# Designing a minibinder against a DUF86 domain-containing protein

The target was a DUF86 domain-containing protein from Oceanospirillales.

Target sequence: MTDVELAIIDQFIVRFSKLQDAMGAKLFPNVLALTQEHGDLPTFIDKVNKLEKIGAIESASAWLRLREMRNQFAHDYPDDPEIQAGLLNKAYGMADDLLDCLSHIKVFSEPYRAM

Starting binder sequence: MDFFESEDFKEFIKIIKGKDILDDEDFEKLWELAKKNPLLKLFYYFVVLTYKVLSLLAFLNGNKIDFNYIIYSVFFGDDEEDRKRFKELLKRVE

Backbone model:
């Protein structure tokens, strides 16, 4: 891979991380507000656990693991085609997992759009 | 050949440039361009992900989607230098 191609992968991971943060900071609170069952949920982890309990996401622990996986991309970029292909495949897998999460949230939220 | 000068990248950008809303046909065209190009596939995933997040937020809050901002976010974020680099890339498509 060229230096430009590696830089594109790095920028994708940065942007992916920003998107996950926006989901946690903006999307998740709005989903909780739909249910009228949310109370004071003082921590982010409390909010994620509540989302699992009401069925808006499948797994709080899977979400937290996905969020932690982004940290693995910052440490090791050896000039090895097999390792670089593994990083791409990991990035695709993270994107697929996030798409699955968004689909689940959409299905959960759909009854509330009838208004 | 430079990735940003490739015909597939130029066609990809043409599909999304200036649009506020993407339909299923648009996403099929994007995928057909992207599925065999590893870097363009990353662009595809980020476009789809960001569009779906913004669509859900718009549904919940009544906000409109700003899809041109999404393209900046794919490469460069909010940083002025990142935006400048992205604008230079867009000139190659036009």
């Amino acid at each position: 891979m060229t230096d430009v191609e590696l830089a594109i992968i790095d920028q994708f991971i940065v942007r992916f991380s920003k998107l996950q943060d926006a989901m946690g900071a903006k999307l998740f609170p709005n989903v909780l507000a739909l249910t009228q069952e949310h109370g004071d949920l003082p921590t982010f982890i409390d909010k994620v656990n509540k989302l699992e309990k009401i069925g808006a996401i499948e797994s709080a622990s899977a979400w937290l693991r996905l969020r932690e996986m982004r940290n693995q991309f910052a440490h090791d970029y050896p000039d090895d085609p097999e390792i670089q292909a593994g990083l791409l495949n990991k990035a695709y897998g993270m994107a697929d997992d996030l798409l699955d999460c968004l689909s689940h949230i959409k299905v959960f939220s759909e009854p509330y759009r009838a208004m | 050949m430079d990735f940003f000068e490739s015909e597939d990248f130029k066609e990809f950008i043409k599909i999304i440039k200036g649009k506020d809303i993407l339909d299923d046909e648009d996403f099929e065209k994007l995928w057909e361009l992207a599925k065999k190009n590893p870097l363009l596939k990353l662009f595809y995933y980020f476009v789809v992900l960001t569009y779906k997040v913004l669509s859900l937020l718009a549904f919940l809050n009544g906000n409109k989607i700003d899809f041109n901002y999404i393209i900046y976010s794919v490469f460069f974020g909010d940083d002025e230098e990142d935006r400048k680099r992205f604008k230079e890339l867009l000139k190659r498509v036009e």

All structures and binding outcomes described here were computed, not measured.

## The binder's third helix and the loop near target Arg15

Relative to the starting design, K41I/V48M/L49D weakened the predicted interaction. Binder Leu49 had lain against the target's Phe16, Ala95, Leu98 and Leu99. Aspartate lost Phe16 and, although it hydrogen-bonded to the Leu99 backbone, probably paid for placing a charge among hydrocarbons. Ile41 and Met48 kept their predecessors' partners, target Tyr92 and Leu99, while binder Tyr45 lost its hydrogen bond to target Asp96. The starting design remained the current lead.

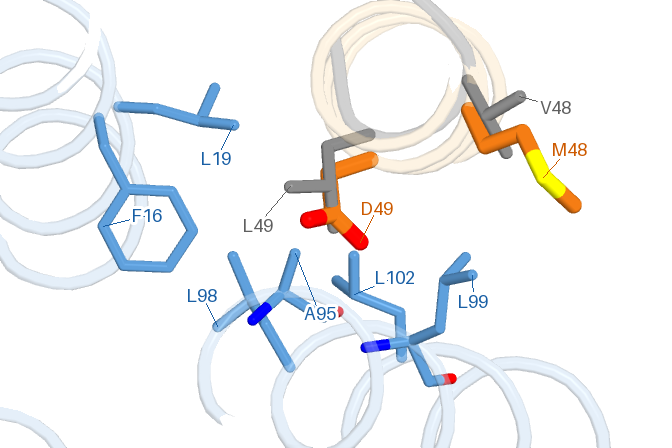
L49D and V48M near target Phe16, Ala95, Leu98 and Leu99, with old side chains gray, new ones orange and target residues blue. Each close-up shows one of several predicted models, with close polar atoms joined by dashes; the discussion ignores those that don't recur across predictions.

With L39R/F46V/F59M in the binder, predicted affinity held, and the lead was unchanged. Binder Arg39 still packed on target Ile8, as leucine had, and turned a simple contact with Glu5 into a salt bridge. Val46 retained target Phe12 and Arg15, and Met59 retained Ser109 and Arg113, suggesting that neither position needed its aromatic ring.

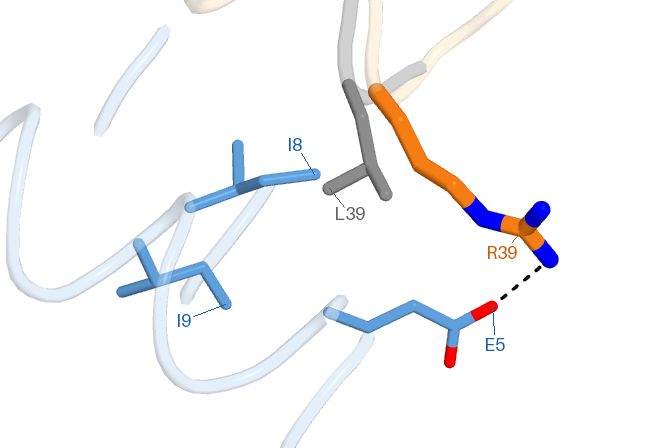
L39R beside target Glu5, Ile8 and Ile9.

Once L39K/V74D/D78E was introduced, the modelled binding was neither tighter nor weaker. Binder Lys39 lay along target Glu5 and Ile8 much as leucine had. Asp74 gained a backbone hydrogen bond to target Arg15, Glu78 lost a faint contact with Lys18, and binder Phe46 slipped off target Phe12. The variant was set aside.

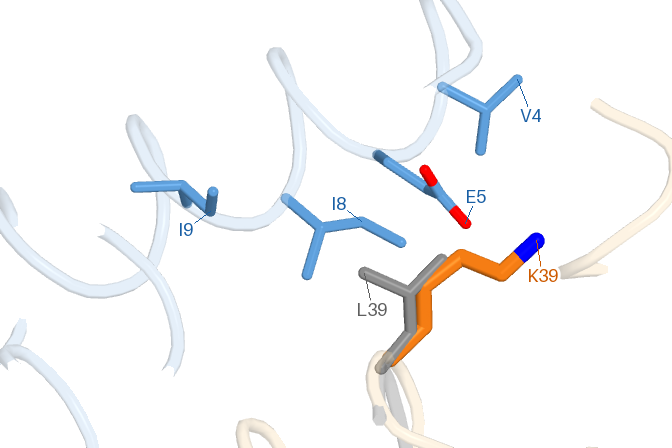
L39K with target Val4, Glu5, Ile8 and Ile9.

K41M/G77P left the predicted interaction about as strong as the current lead's and was not kept. Binder Met41 rested on target Tyr92, a contact that the hydrocarbon stem of lysine could also supply. Pro77 packed on target Arg15, which glycine had only grazed, while binder Val48 lost target Leu99.

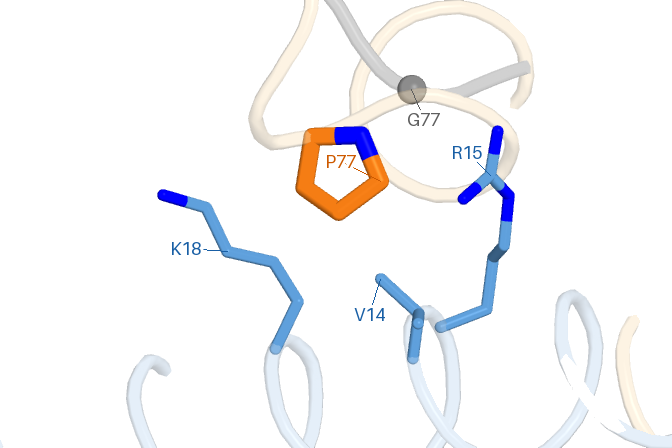
G77P near target Val14, Arg15 and Lys18.

Computed affinity also held with L56R/G77S, so the lead stood. Binder Arg56 preserved leucine's packing on target Leu27, Ile105 and Lys106, adding a hydrogen bond to Ser109 and a salt bridge to Glu110. It also brought positive charge close to Lys106, which may have offset those additions. Ser77 only brushed target Arg15.

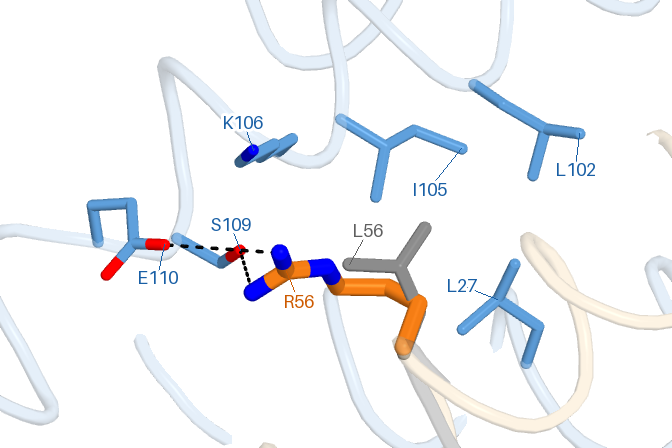
L56R among target Leu27, Ile105, Lys106, Ser109 and Glu110.

## The hydrophobic patch around target Phe16 and Leu99

L42F/F46Y/L49F/F75L made a weaker binder in the prediction and was dropped. Binder Phe49 left target Ala95 and reached Leu19, Met23 and Leu102, all previously contacted by binder Val53, which now lost Leu19. Phe42 added target Ala91, Tyr46 added Leu19, and Leu75 kept the backbone hydrogen bond to Arg15. The larger rings touched more of the target but may have crowded their neighbours.

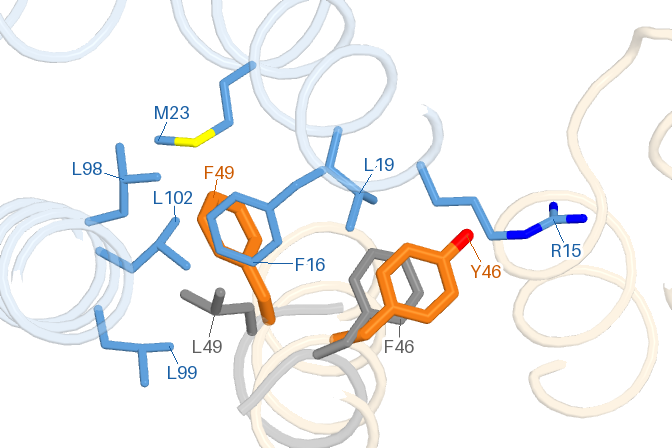
L49F and F46Y against target Arg15, Phe16, Leu19, Met23 and Leu99.

Against the current lead, L49F/L56M/F75V/F76K weakened the modelled interaction and was also discarded. Binder Phe49 spread over the same patch, and binder Val53 again lost target Leu19. Met56 packed as leucine had, Val75 lost the backbone bond to target Arg15, and Lys76 stayed marginal. The repeat cast suspicion on Phe49, although both variants had also replaced binder Phe75.

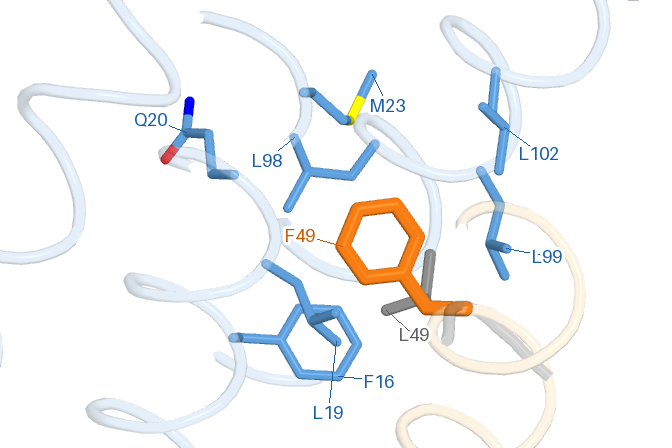
L49F among target Phe16, Leu19, Met23, Leu98, Leu99 and Leu102.

With L42I/L49W/L57D/G77Q, predicted affinity fell steeply, and the lead stayed as it was. The complex could not be modelled reliably, so the new contacts were unknown. Tryptophan may have been too bulky for the site of binder Leu49, and aspartate a poor substitute for Leu57 against target Leu27, but the four mutations could not be separated.

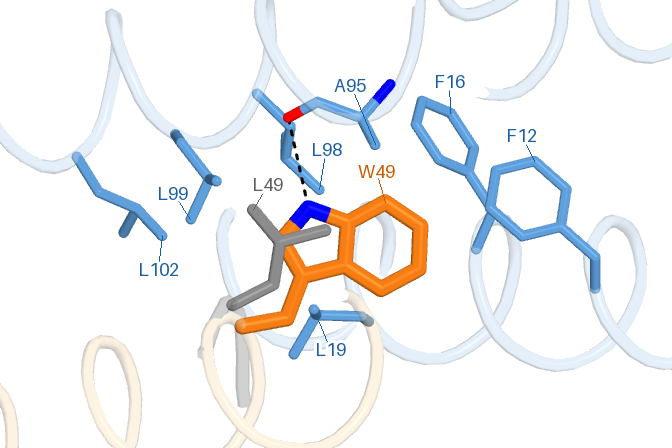
L49W with target Phe12, Phe16, Leu19, Ala95 and Leu99.

## The target's N-terminal helix and the edges of the site

L39Y/L54Y made the binder tighter in the model and became the current lead. Binder Tyr39 kept leucine's contacts with target Glu5 and Ile8 and extended to Ile9 and Leu88, plausibly because a broad ring could span the two target helices. Tyr54 grazed target Leu19, Ala22 and Lys26, where leucine had made no lasting contact. Binder Phe4 and Phe43 also picked up target Val4 and Ile8, respectively. Neither tyrosine was tested alone.

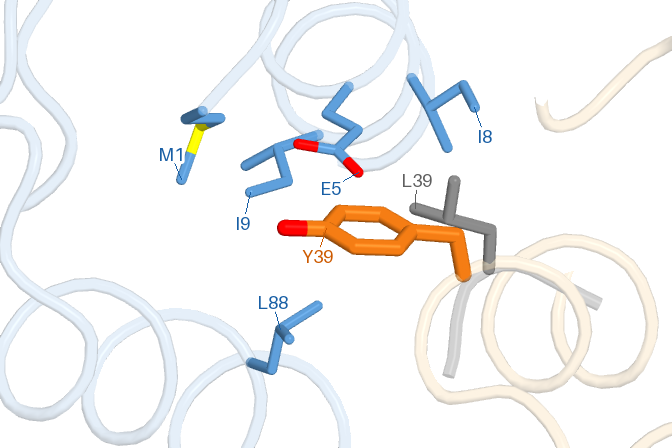
L39Y with target Glu5, Ile8, Ile9 and Leu88.

Relative to this new lead, F43L/Y45F/L57I/F76V made the predicted interaction neither stronger nor weaker and was not kept. Without its hydroxyl, binder Phe45 lost the hydrogen bond to target Asp96, along with packing on Leu99, but stayed on Tyr92 and Ala95. Leu43 gave up target Ile8, and Ile57 packed like leucine. New hydrogen bonds, from the binder's Val76 backbone to target Arg15 and from binder Asn61 to target Asn30, may have compensated.

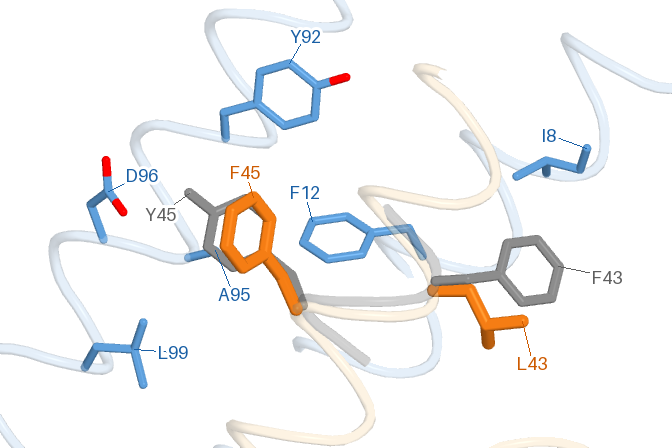
Y45F and F43L near target Ile8, Tyr92, Ala95, Asp96 and Leu99.

When G62N/D79N/D82I went in, computed affinity held and the lead was retained. Binder Asp82 had formed salt bridges with target Arg15 and Lys18; isoleucine abandoned both and packed on Gln11, as did Asn79. Asn62 only skimmed target Arg113. The salt bridges appeared dispensable, perhaps because water competes well for charges at an interface's edge.

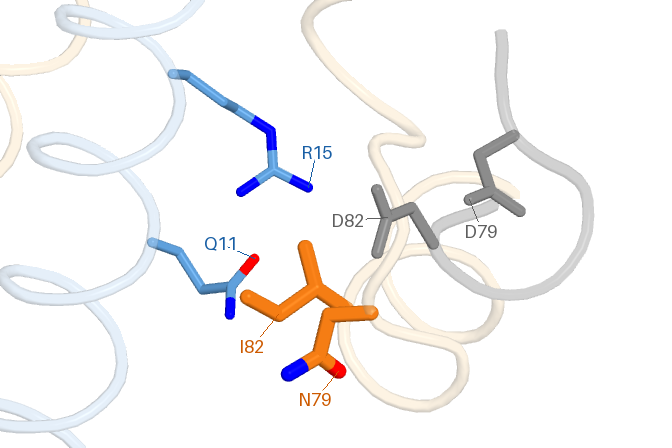
D82I and D79N near target Gln11 and Arg15, with the old binder superposed on the new pose.

K52E/L90Y was predicted to bind neither more tightly nor more weakly, and was passed over. Binder Lys52 had packed on target Leu99, whereas glutamate formed a salt bridge with Lys106, apparently an even exchange. Position 90 made no persistent contact with the target as either leucine or tyrosine.

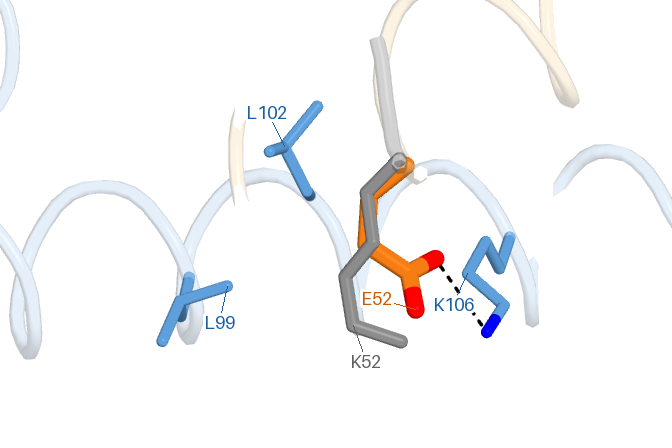
K52E near target Leu99, Leu102 and Lys106.

## The faces around target Leu19, Tyr92 and Phe12

K41L/V53Y/S73Q/G77P strengthened the predicted interaction and became the current lead. Binder Val53 had touched target Leu19, Met23 and Leu102; tyrosine lay along Lys18, Leu19 and Ala22 instead. The binder shifted, bringing its Tyr45 and Leu49 onto target Phe12 and its Phe3 onto Val4, while giving up some packing on Ile8 and Leu88. Leu41 stayed on target Tyr92, and Gln73 and Pro77 had no lasting partners. Tyr53 may have driven this reseating, but no variant isolated it.

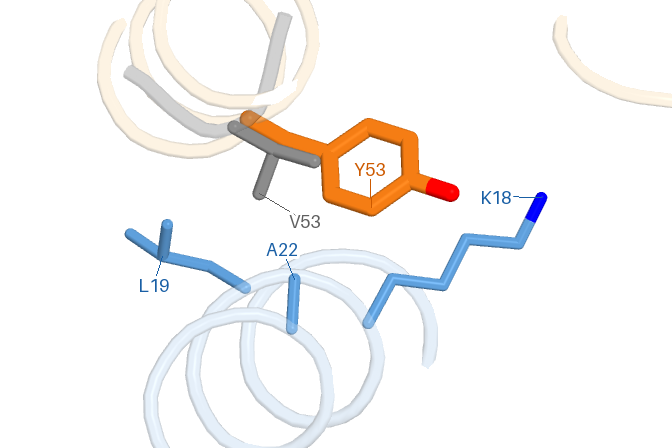
V53Y against target Lys18, Leu19 and Ala22, with the old binder superposed on the new pose.

With F3R/L41M/L42M, predicted affinity fell, and the variant was dropped. Binder Phe3 had covered target Val4 and Ile8, whereas arginine only grazed Glu5. Met41 kept target Tyr92, but Met42 traded it for Leu88. The binder moved again, and its Tyr45 and Leu49 came off target Phe12, undoing packing that had arrived with the current lead.

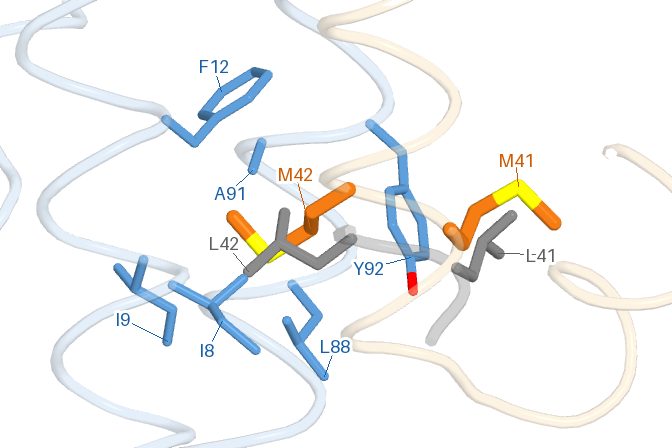
L42M and L41M near target Ile8, Ile9, Phe12, Leu88 and Tyr92.

F3L/L41F/Q73E gave a far weaker binder in the model and was likewise discarded. Binder Leu3 kept target Ile8 but lost Val4, Phe41 stayed on Tyr92, and Glu73 barely reached Arg15. As the pose shifted, binder Leu42 lost target Ile8 and Ile9, and binder Tyr45 lost Phe12. Both variants lacking binder Phe3 had moved, suggesting that its ring helped seat the binder, though the contacts did not explain the size of this drop.

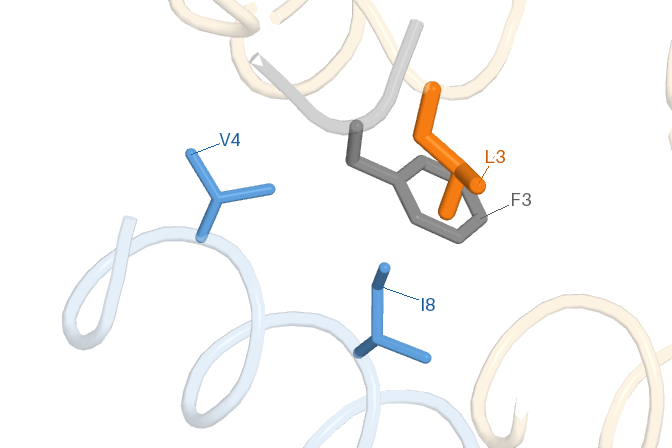
F3L beside target Val4 and Ile8.

Compared with the current lead, I21T/Y39L/P77G left the modelled interaction about the same and was not adopted. Restoring binder Leu39 exchanged target Ile9 and Leu88 for Ile8 while keeping Glu5. Positions 21 and 77 had no steady partners before or after. In this pose, at least, neither Tyr39 nor Pro77 seemed essential.

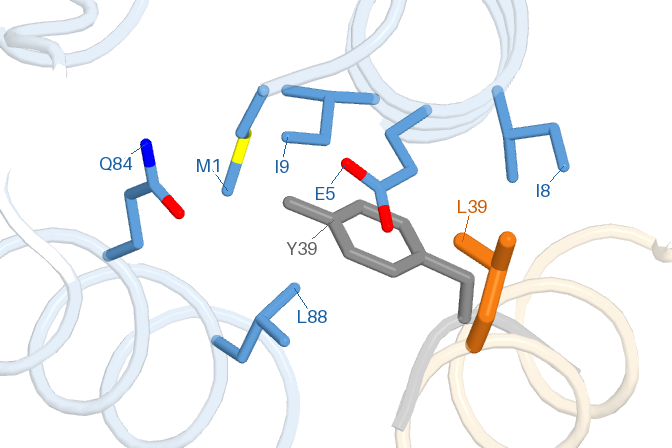
Y39L with target Glu5, Ile8, Ile9 and Leu88.

When F46A/V48K/D82V was put in, predicted affinity rose, and the variant became the current lead. Binder Phe46 had packed on target Gln11 and Arg15, which alanine only brushed, along with Phe12. Lys48 stayed on target Leu99, presumably through its hydrocarbon stem. Asp82 had lacked a stable partner in this pose, whereas Val82 packed on target Ala7. Removing a large ring and an idle charge may have let the surfaces fit better, but the contributions could not be separated.

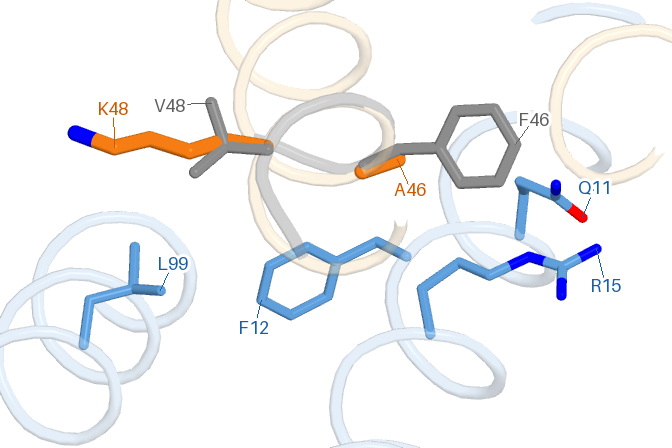
F46A and V48K near target Gln11, Phe12, Arg15 and Leu99.

Y39F/L41Q made a weaker binder by prediction, so the lead stood. Binder Phe39 kept tyrosine's contacts with target Glu5, Ile9 and Leu88 and added Met1, while Gln41 still packed on Tyr92. The contacts offered little explanation, and either the lost hydroxyl or the more polar side chain at 41 could have been responsible.

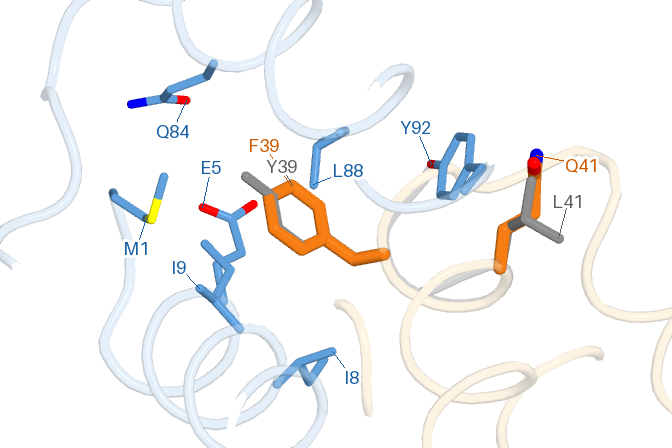
Y39F and L41Q near target Met1, Glu5, Ile9, Leu88 and Tyr92.

## The complex as a whole

The best design carried L39Y/K41L/F46A/V48K/V53Y/L54Y/S73Q/G77P/D82V. It was predicted to bind far better than the starting design, and its interface was modelled with confidence.

Final binder sequence: MDFFESEDFKEFIKIIKGKDILDDEDFEKLWELAKKNPYLLLFYYAVKLTYKYYSLLAFLNGNKIDFNYIIYQVFFPDDEEVRKRFKELLKRVE

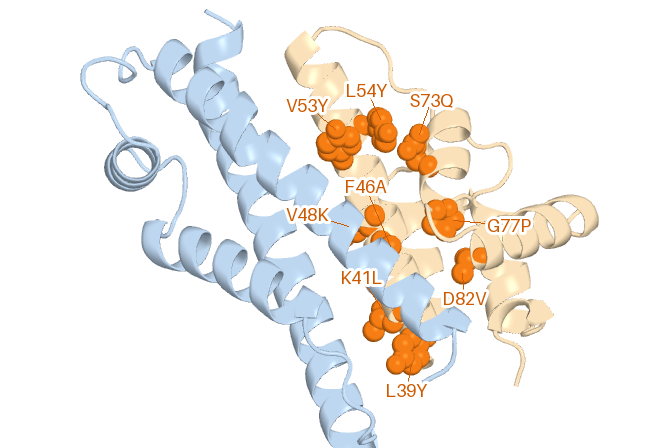
The final complex, with the target pale blue, the binder pale orange and side chains that differ from the start as orange spheres.

## What this target wants from a binder

The predictions favored a largely hydrophobic helical face. At its centre, binder Leu42 covered target Ile8, Ile9, Phe12 and Tyr92, and binder Leu49 covered Phe12, Arg15, Phe16 and Leu99. Leucine looked the safest choice at both. Every variant replacing either had weaker predicted binding, although always with other mutations present. Between them, position 45 suited an aromatic ring against target Tyr92 and Ala95, with the hydrogen bond to Asp96 apparently optional.

Around this core, the models favored binder Phe3 on target Val4 and Ile8, Leu41 on Tyr92, and Tyr53 along Lys18, Leu19 and Ala22. Tyrosine suited position 39, though leucine served in the later pose. Alanine sufficed at 46, lysine could pack on target Leu99 from 48 and 52, and Val82 supplied a nonpolar contact with Ala7. Binder Leu56, Leu57, Phe59 and Leu60 covered the far end, around target Met23, Lys26, Leu27 and Lys106, where some substitution was tolerated.

The predictions argued against a charge or a large ring at binder position 49, against replacing Phe3, and for caution in changing Phe75. Variants that added peripheral salt bridges brought no computed gain, so the fit of the nonpolar surfaces appeared to matter more than extra charge pairs.